# A nanobody against a bacterial DUF3788 protein

How does a nanobody hold a surface where greasy side chains, exposed backbone and charges of both signs sit close together? That is the problem posed by this site, mostly loops, on a bacterial DUF3788 domain-containing protein.

The target: MAEIMALSYFDDEGKKPSDNDLAEALGKTKPFWDEIIKHIAGHNEPITEEWHFGGKNWGWTMRVVRKKRRILYLTPCDGCYTTGIILGGRAMEVVRQTDFPPEIVEIINSSKKYAEGTAIRLEIRTKENLEATKKLADIKIAN

The starting nanobody: DVQLVESGGGLVQPGGSLRLSCAASESKFSKRNMAWYRQGPGEQRELVAVITRSGITNYADSVKGRFTISRDNAKNMVYLLMSNLRPEDTAVYYCNRYPGIPWGQGTQVTVSS

Here is the predicted structure of the unmutated complex.
Amino acid sequence: MAEIMALSYFDDEGKKPSDNDLAEALGKTKPFWDEIIKHIAGHNEPITEEWHFGGKNWGWTMRVVRKKRRILYLTPCDGCYTTGIILGGRAMEVVRQTDFPPEIVEIINSSKKYAEGTAIRLEIRTKENLEATKKLADIKIAN
Amino acid sequence: DVQLVESGGGLVQPGGSLRLSCAASESKFSKRNMAWYRQGPGEQRELVAVITRSGITNYADSVKGRFTISRDNAKNMVYLLMSNLRPEDTAVYYCNRYPGIPWGQGTQVTVSS
Repeated sequence: MAEIMALSYFDDEGKKPSDNDLAEALGKTKPFWDEIIKHIAGHNEPITEEWHFGGKNWGWTMRVVRKKRRILYLTPCDGCYTTGIILGGRAMEVVRQTDFPPEIVEIINSSKKYAEGTAIRLEIRTKENLEATKKLADIKIAN
Repeated sequence: DVQLVESGGGLVQPGGSLRLSCAASESKFSKRNMAWYRQGPGEQRELVAVITRSGITNYADSVKGRFTISRDNAKNMVYLLMSNLRPEDTAVYYCNRYPGIPWGQGTQVTVSS
């Protein structure tokens, strides 16, 4: 869990971030946050937003859950957010056969492997970052 | 418009101490999580220490117990007190927002006998 999360901007256990809090922190990247959630939700398969406080050193993070399966871990940051995803062996085989921008390939190749799967973490600052995240999420859902 | 200027680096003997300073020209400095990063010769830049806007600190394992990050919101300053320095601490040190993308010039720290 900790290996796929960044330090959250929201470190107060008593105050789960509101949508306005997210917009202020994420700035121009807030639409990308909204879009990845909408992407995973699909018309016929709603998602659950599970907020979790990981202690004072990690803060608030949000798990995007679909059909009881955790798809992404989102961490709000100052001017961006990060997304964490854990991919098993079948999913990683598909990833190896999928085109990604070179900097994303480097991140994937340097990601740590655990018993649960390969833990990939991306900072989302650009549309290109968001599109890579959509591909990874789709691969996880399908495998 | 936003500028971060690092200073305080230099040549120091193993076991010595230095205090790095970071001056920010930003009116919303108190709302920023701030960090020190470093980049050794031929290495990737790495996170050294973070101080959140609420004052919570985190350190890389390699510097725990030897380095202390602090901030002065009235002066828009971040500091890194480095004690018991080792040759492997030799690097250019950078101050930035956490997480940060634009980088300043940094300040060189060289630990050598």

Structures and outcomes here all come from computation, and none has been confirmed by experiment. Numbering runs sequentially along each chain, without an antibody scheme. Each step mutates the incumbent, the best nanobody so far, and only an improvement replaces it.

## Around the target's Tyr9 and Asp11

Tryptophan in place of Lys31 in CDR1, with tyrosine in place of Arg97 in CDR3: good idea or bad idea? Bad idea: predicted binding collapses. Originally, Lys31's backbone hydrogen-bonds to the target's Tyr9, and Arg97 grazes the target's Asp78. The variant cannot be placed reliably, so its contacts offer no explanation.

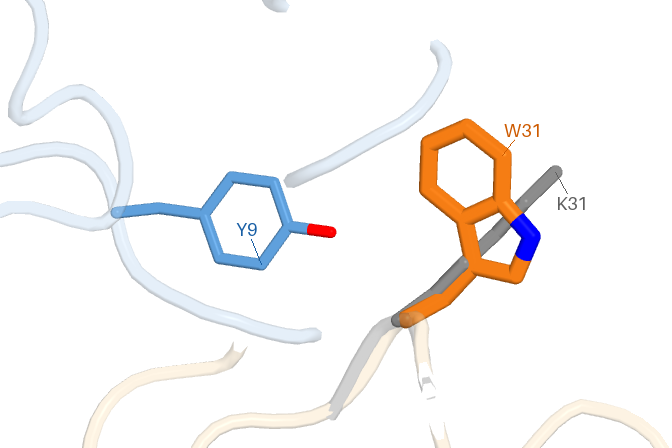
Tryptophan in place of Lys31 near the target's Tyr9, laid onto the earlier pose, with the old side chain gray, the new one orange and target residues blue. In every panel, a dashed line is a polar contact in that particular model; the text goes by what most predictions agree on, which may be fewer bonds.

Would tryptophan in place of Ser54 in CDR2, with arginine in place of Ile101 in CDR3, tighten or loosen the grip? Loosen it drastically, the prediction says. Ser54 hydrogen-bonds to the target's Asp11, and Ile101 rests against the target's Arg125. No dependable pose emerges, though a bulky ring may fit poorly where a small hydroxyl sat.

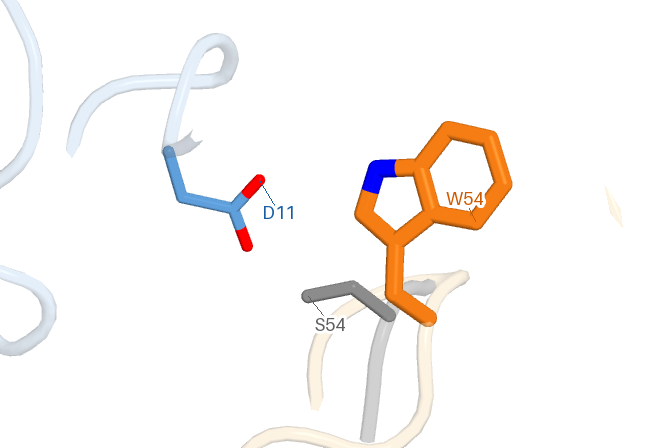
Tryptophan in place of Ser54, beside the target's Asp11.

## The cysteine patch and its neighbors

Would tyrosine in place of Ile56 in CDR2, with leucine in place of Pro99 in CDR3, be a step backward? No, a predicted step forward, and both mutations stay. Tyr56 extends isoleucine's contact with the target's Lys56 to Asn57. Leu99 keeps proline's packing on the target's Cys77 and Cys80 and its backbone bond to Arg125, and also reaches Glu123. The binder's Asn33 and Thr52 settle against the target's Leu7, suggesting a snugger fit overall.

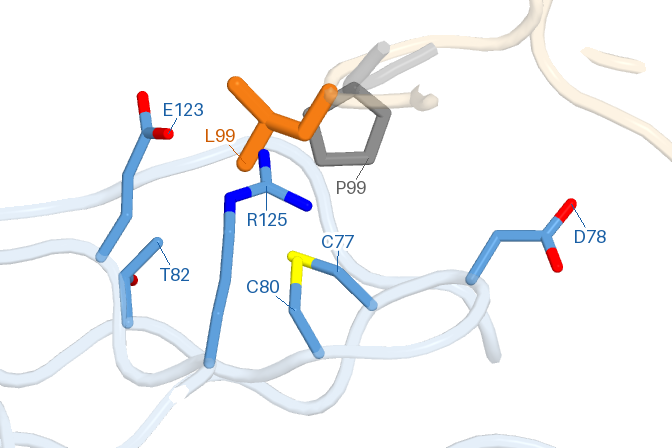
Leucine in place of Pro99, among the target's Cys77, Cys80, Glu123 and Arg125.

Is threonine in place of Tyr56, with proline in place of Leu99, a good idea? No, predicted binding drops. The short threonine only brushes the target's Lys56, and proline keeps the cysteines but loses Glu123 and the bond to Arg125. The new packing around the target's Leu7 also disappears. Either mutation could be responsible.

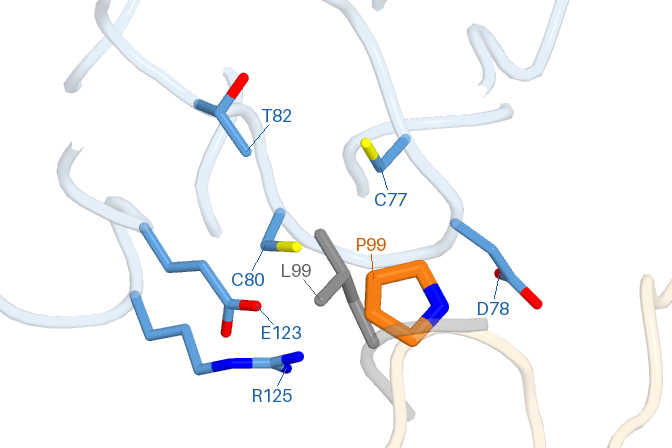
Proline in place of Leu99, near the target's Cys77, Cys80 and Glu123.

What do phenylalanine in place of Lys31 and histidine in place of Tyr98 do to the grip? They loosen it sharply in the model. Phe31 makes a backbone bond to the target's Tyr9, which lysine now only skims. In CDR3, histidine still touches the target's Leu7 but gives up tyrosine's hydrogen bond to that residue's backbone and its packing on Ala6. That lost reach is a plausible, unproven cause.

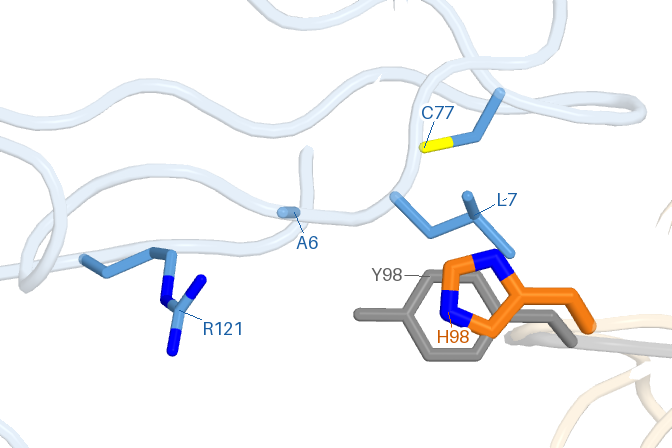
Histidine in place of Tyr98, beside the target's Ala6 and Leu7.

## The charged and polar contacts

Would histidine in place of Asn33 in CDR1, with arginine in place of Ile101, set the binder back? No, predicted binding improves, and both join the incumbent. His33 keeps asparagine's contacts with the target's Leu7 and Ser8 backbone and adds packing on Asp11. Arg101, like isoleucine, lies against the target's Arg125, but also forms a salt bridge with Glu123, which may offset the nearby like charge. The credit cannot be divided.

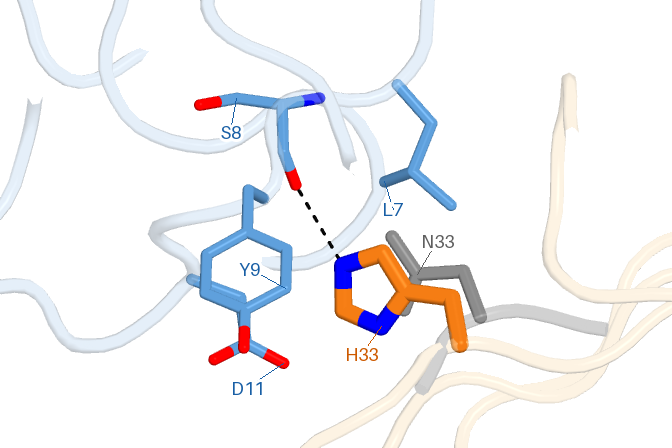
Histidine in place of Asn33, with the target's Leu7, Ser8, Tyr9 and Asp11.

Asparagine in place of Ser54: good or bad for binding? Neither, really, as predicted binding holds steady. The amide takes over the hydroxyl's hydrogen bond to the target's Asp11, apparently an even trade.

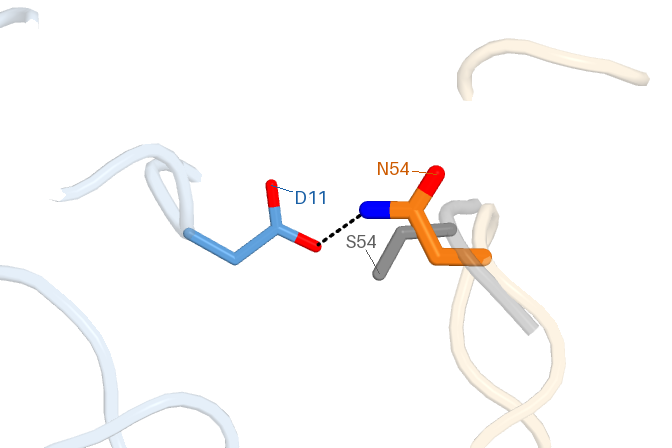
Asparagine in place of Ser54, next to the target's Asp11.

Would lysine in place of Arg32 in CDR1, with tyrosine in place of Arg97, tighten or loosen the hold? The model says loosen. In the incumbent, both arginines form salt bridges with the target's Asp78. Lysine preserves its bridge, while the uncharged tyrosine makes no lasting contact, so losing Arg97 is the likelier cause.

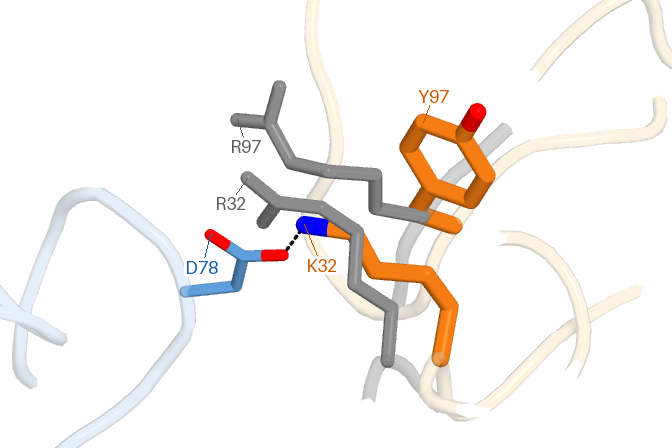
Tyrosine in place of Arg97 and lysine in place of Arg32, by the target's Asp78.

Is arginine in place of Val50 in CDR2, with lysine in place of Arg101, a step backward? More like standing still, by prediction. Valine hardly reaches the target's Leu7, whereas Arg50 packs against it and hydrogen-bonds to the target's Asn57 backbone. Lys101 loses the bridge to the target's Glu123 yet stays near the positive Arg125. Gains and losses may cancel.

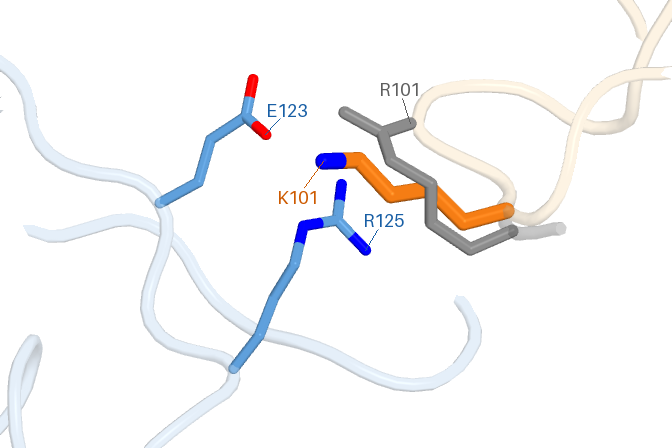
Lysine in place of Arg101, near the target's Glu123 and Arg125.

Is leucine in place of Lys31 a good idea or a bad one? Neither: predicted affinity is about the same. Leu31 turns a glancing contact with the target's Tyr9 into a backbone hydrogen bond, which needs no particular side chain. Phe31 made that bond too, adding to the suspicion that His98 caused the earlier loss.

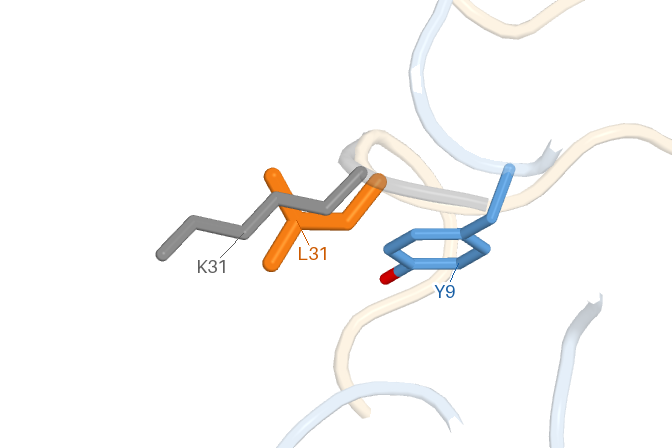
Leucine in place of Lys31, beside the target's Tyr9.

## Leu7, Asn57 and Asp78 on the target

Does asparagine in place of Val50 tighten or loosen the grip? It is predicted to tighten it, and this mutation is carried forward. Asn50 packs on the target's Leu7, which valine only grazed. The binder's Tyr56, Thr57 and Asn58 also gain contacts with the target's Asn57, although hydrogen bonds to the target's Asp11 and Lys56 are lost. The benefit probably comes from how CDR2 sits as a whole.

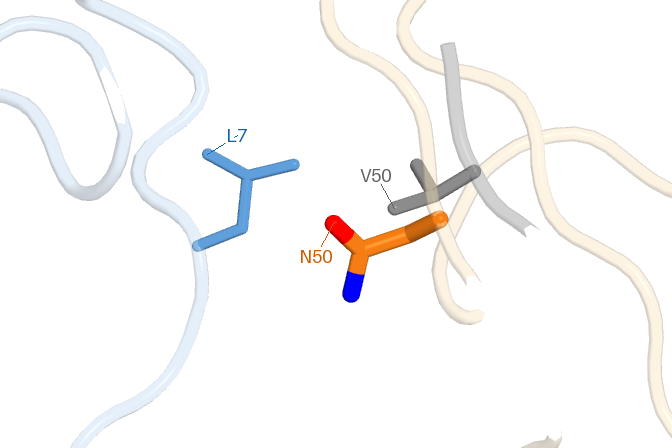
Asparagine in place of Val50, against the target's Leu7.

Would asparagine in place of Arg32 be a setback? No, computed binding stays about level. The salt bridge to the target's Asp78 dwindles to a faint touch, so it seems dispensable, perhaps because the binder's Arg97 can pair with the same acid.

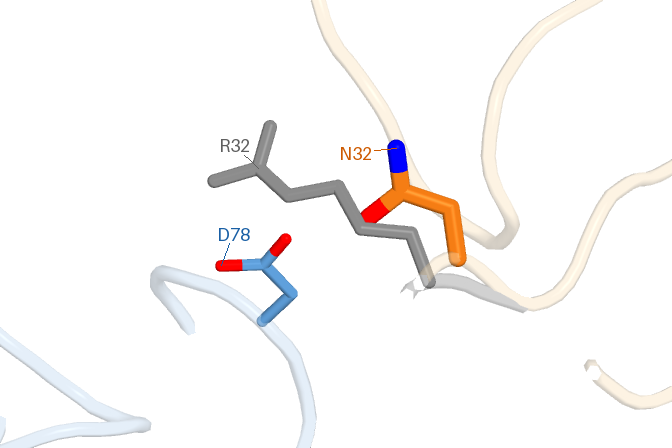
Asparagine in place of Arg32, near the target's Asp78.

How about serine in place of Thr57 in CDR2, good or bad? Neither, with little change in predicted affinity. Both residues hydrogen-bond to the target's Asn57 through their backbone, so threonine's methyl group appears to matter little.

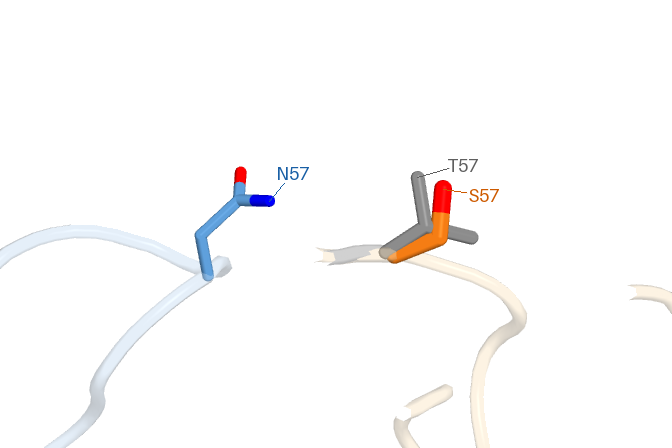
Serine in place of Thr57, beside the target's Asn57.

## The binder's positions 33 and 99 and their surroundings

Would glycine in place of Ser54, with phenylalanine in place of Leu99, tighten or loosen the hold? Loosen it, according to the model. Glycine gives up serine's marginal contact with the target's Asp11. Phenylalanine keeps leucine's contacts and adds the target's Ala6, Thr82 and Glu123, but the binder's Asn50 and Tyr56 lose packing on the target's Leu7 and Asn57, respectively. The larger ring may shift the pose, or glycine may slacken CDR2.

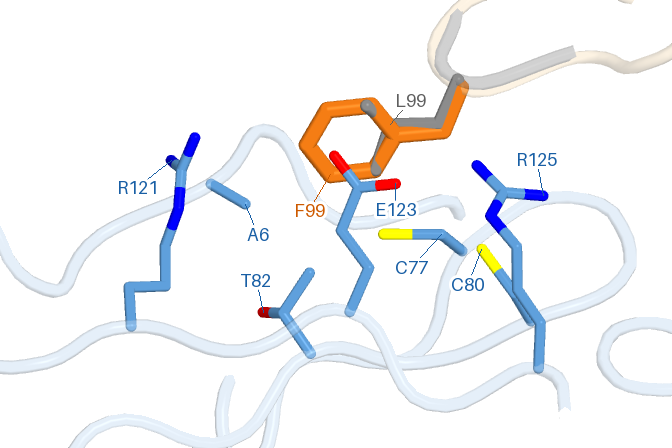
Phenylalanine in place of Leu99, among the target's Ala6, Cys77, Cys80, Thr82 and Glu123.

Is arginine in place of His33, with threonine in place of Tyr56, a step backward? Yes, predicted binding worsens. Arg33 keeps the target's Leu7 and Ser8 and reaches the Asn57 backbone, but drops histidine's packing on Asp11 and its bond to the Tyr9 backbone. Thr56 touches the same residues as tyrosine. The binder's Asn50 and Thr52 leave the target's Leu7, a loss that new hydrogen bonds to Asp11 apparently cannot repay.

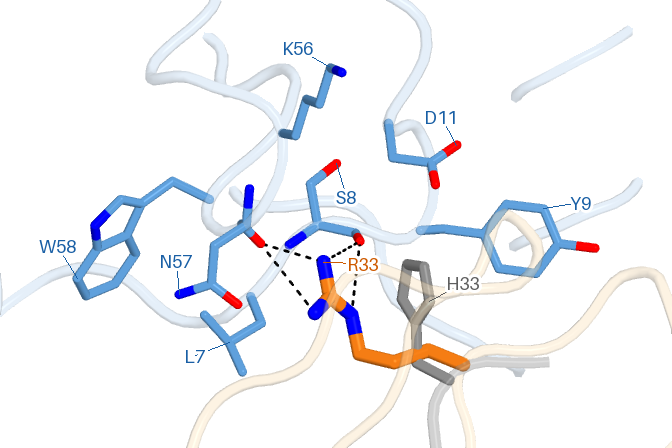
Arginine in place of His33, with the target's Leu7, Ser8, Tyr9, Asp11 and Asn57.

Arginine in place of both His33 and Leu99: good idea or bad? Bad, with a steep fall in predicted binding. Arg33 makes the same trade as before, again with less packing around the target's Leu7. Arg99 keeps leucine's contacts and gains a salt bridge to the target's Glu123, but sits close to the target's Arg121. Repulsion there, and a charge against the nonpolar cysteines, may explain the deeper drop.

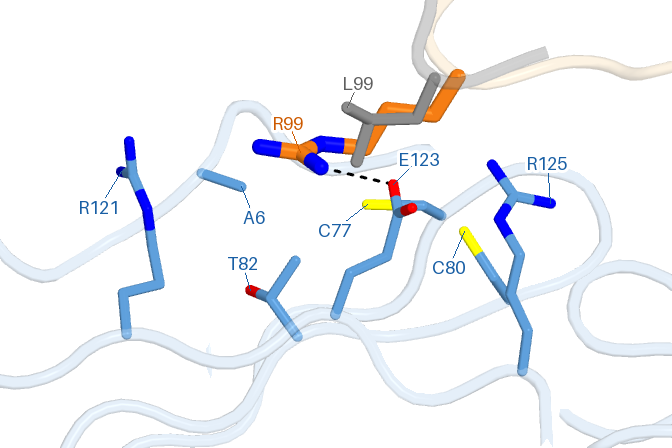
Arginine in place of Leu99, near the target's Cys77, Cys80, Arg121 and Glu123.

## What this target wants

The best design carries His33, Asn50, Tyr56, Leu99 and Arg101. It is predicted to bind far better than the start, with a confidently modelled interface.

Its sequence: DVQLVESGGGLVQPGGSLRLSCAASESKFSKRHMAWYRQGPGEQRELVANITRSGYTNYADSVKGRFTISRDNAKNMVYLLMSNLRPEDTAVYYCNRYLGRPWGQGTQVTVSS

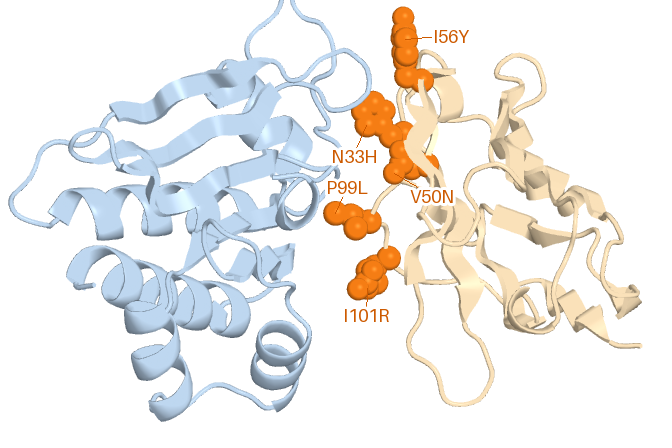
The final complex, with the target pale blue, the binder pale orange and side chains that differ from the start as orange spheres.

The predictions favor surrounding the target's Leu7 with the binder's His33, Asn50, Thr52 and Tyr98, while His33, Arg53 and Tyr98 hydrogen-bond to that loop's backbone. They favor tyrosine at binder position 56, against the target's Lys56 and Asn57, and a medium-sized aliphatic side chain at 99, on the target's cysteines. Arginines at 97 and 101 suit the target's Asp78 and Glu123. Of the retained mutations, only Asn50 is tested alone.

The binder tolerates leucine at 31, asparagine at 32 or 54, and serine at 57. The predictions argue against arginine at 33, tryptophan at 54, tyrosine at 97, histidine at 98, and a bulky or positive residue at 99, though each comes paired with another mutation. Above all, they disfavor buying new contacts at the cost of packing around the target's Leu7.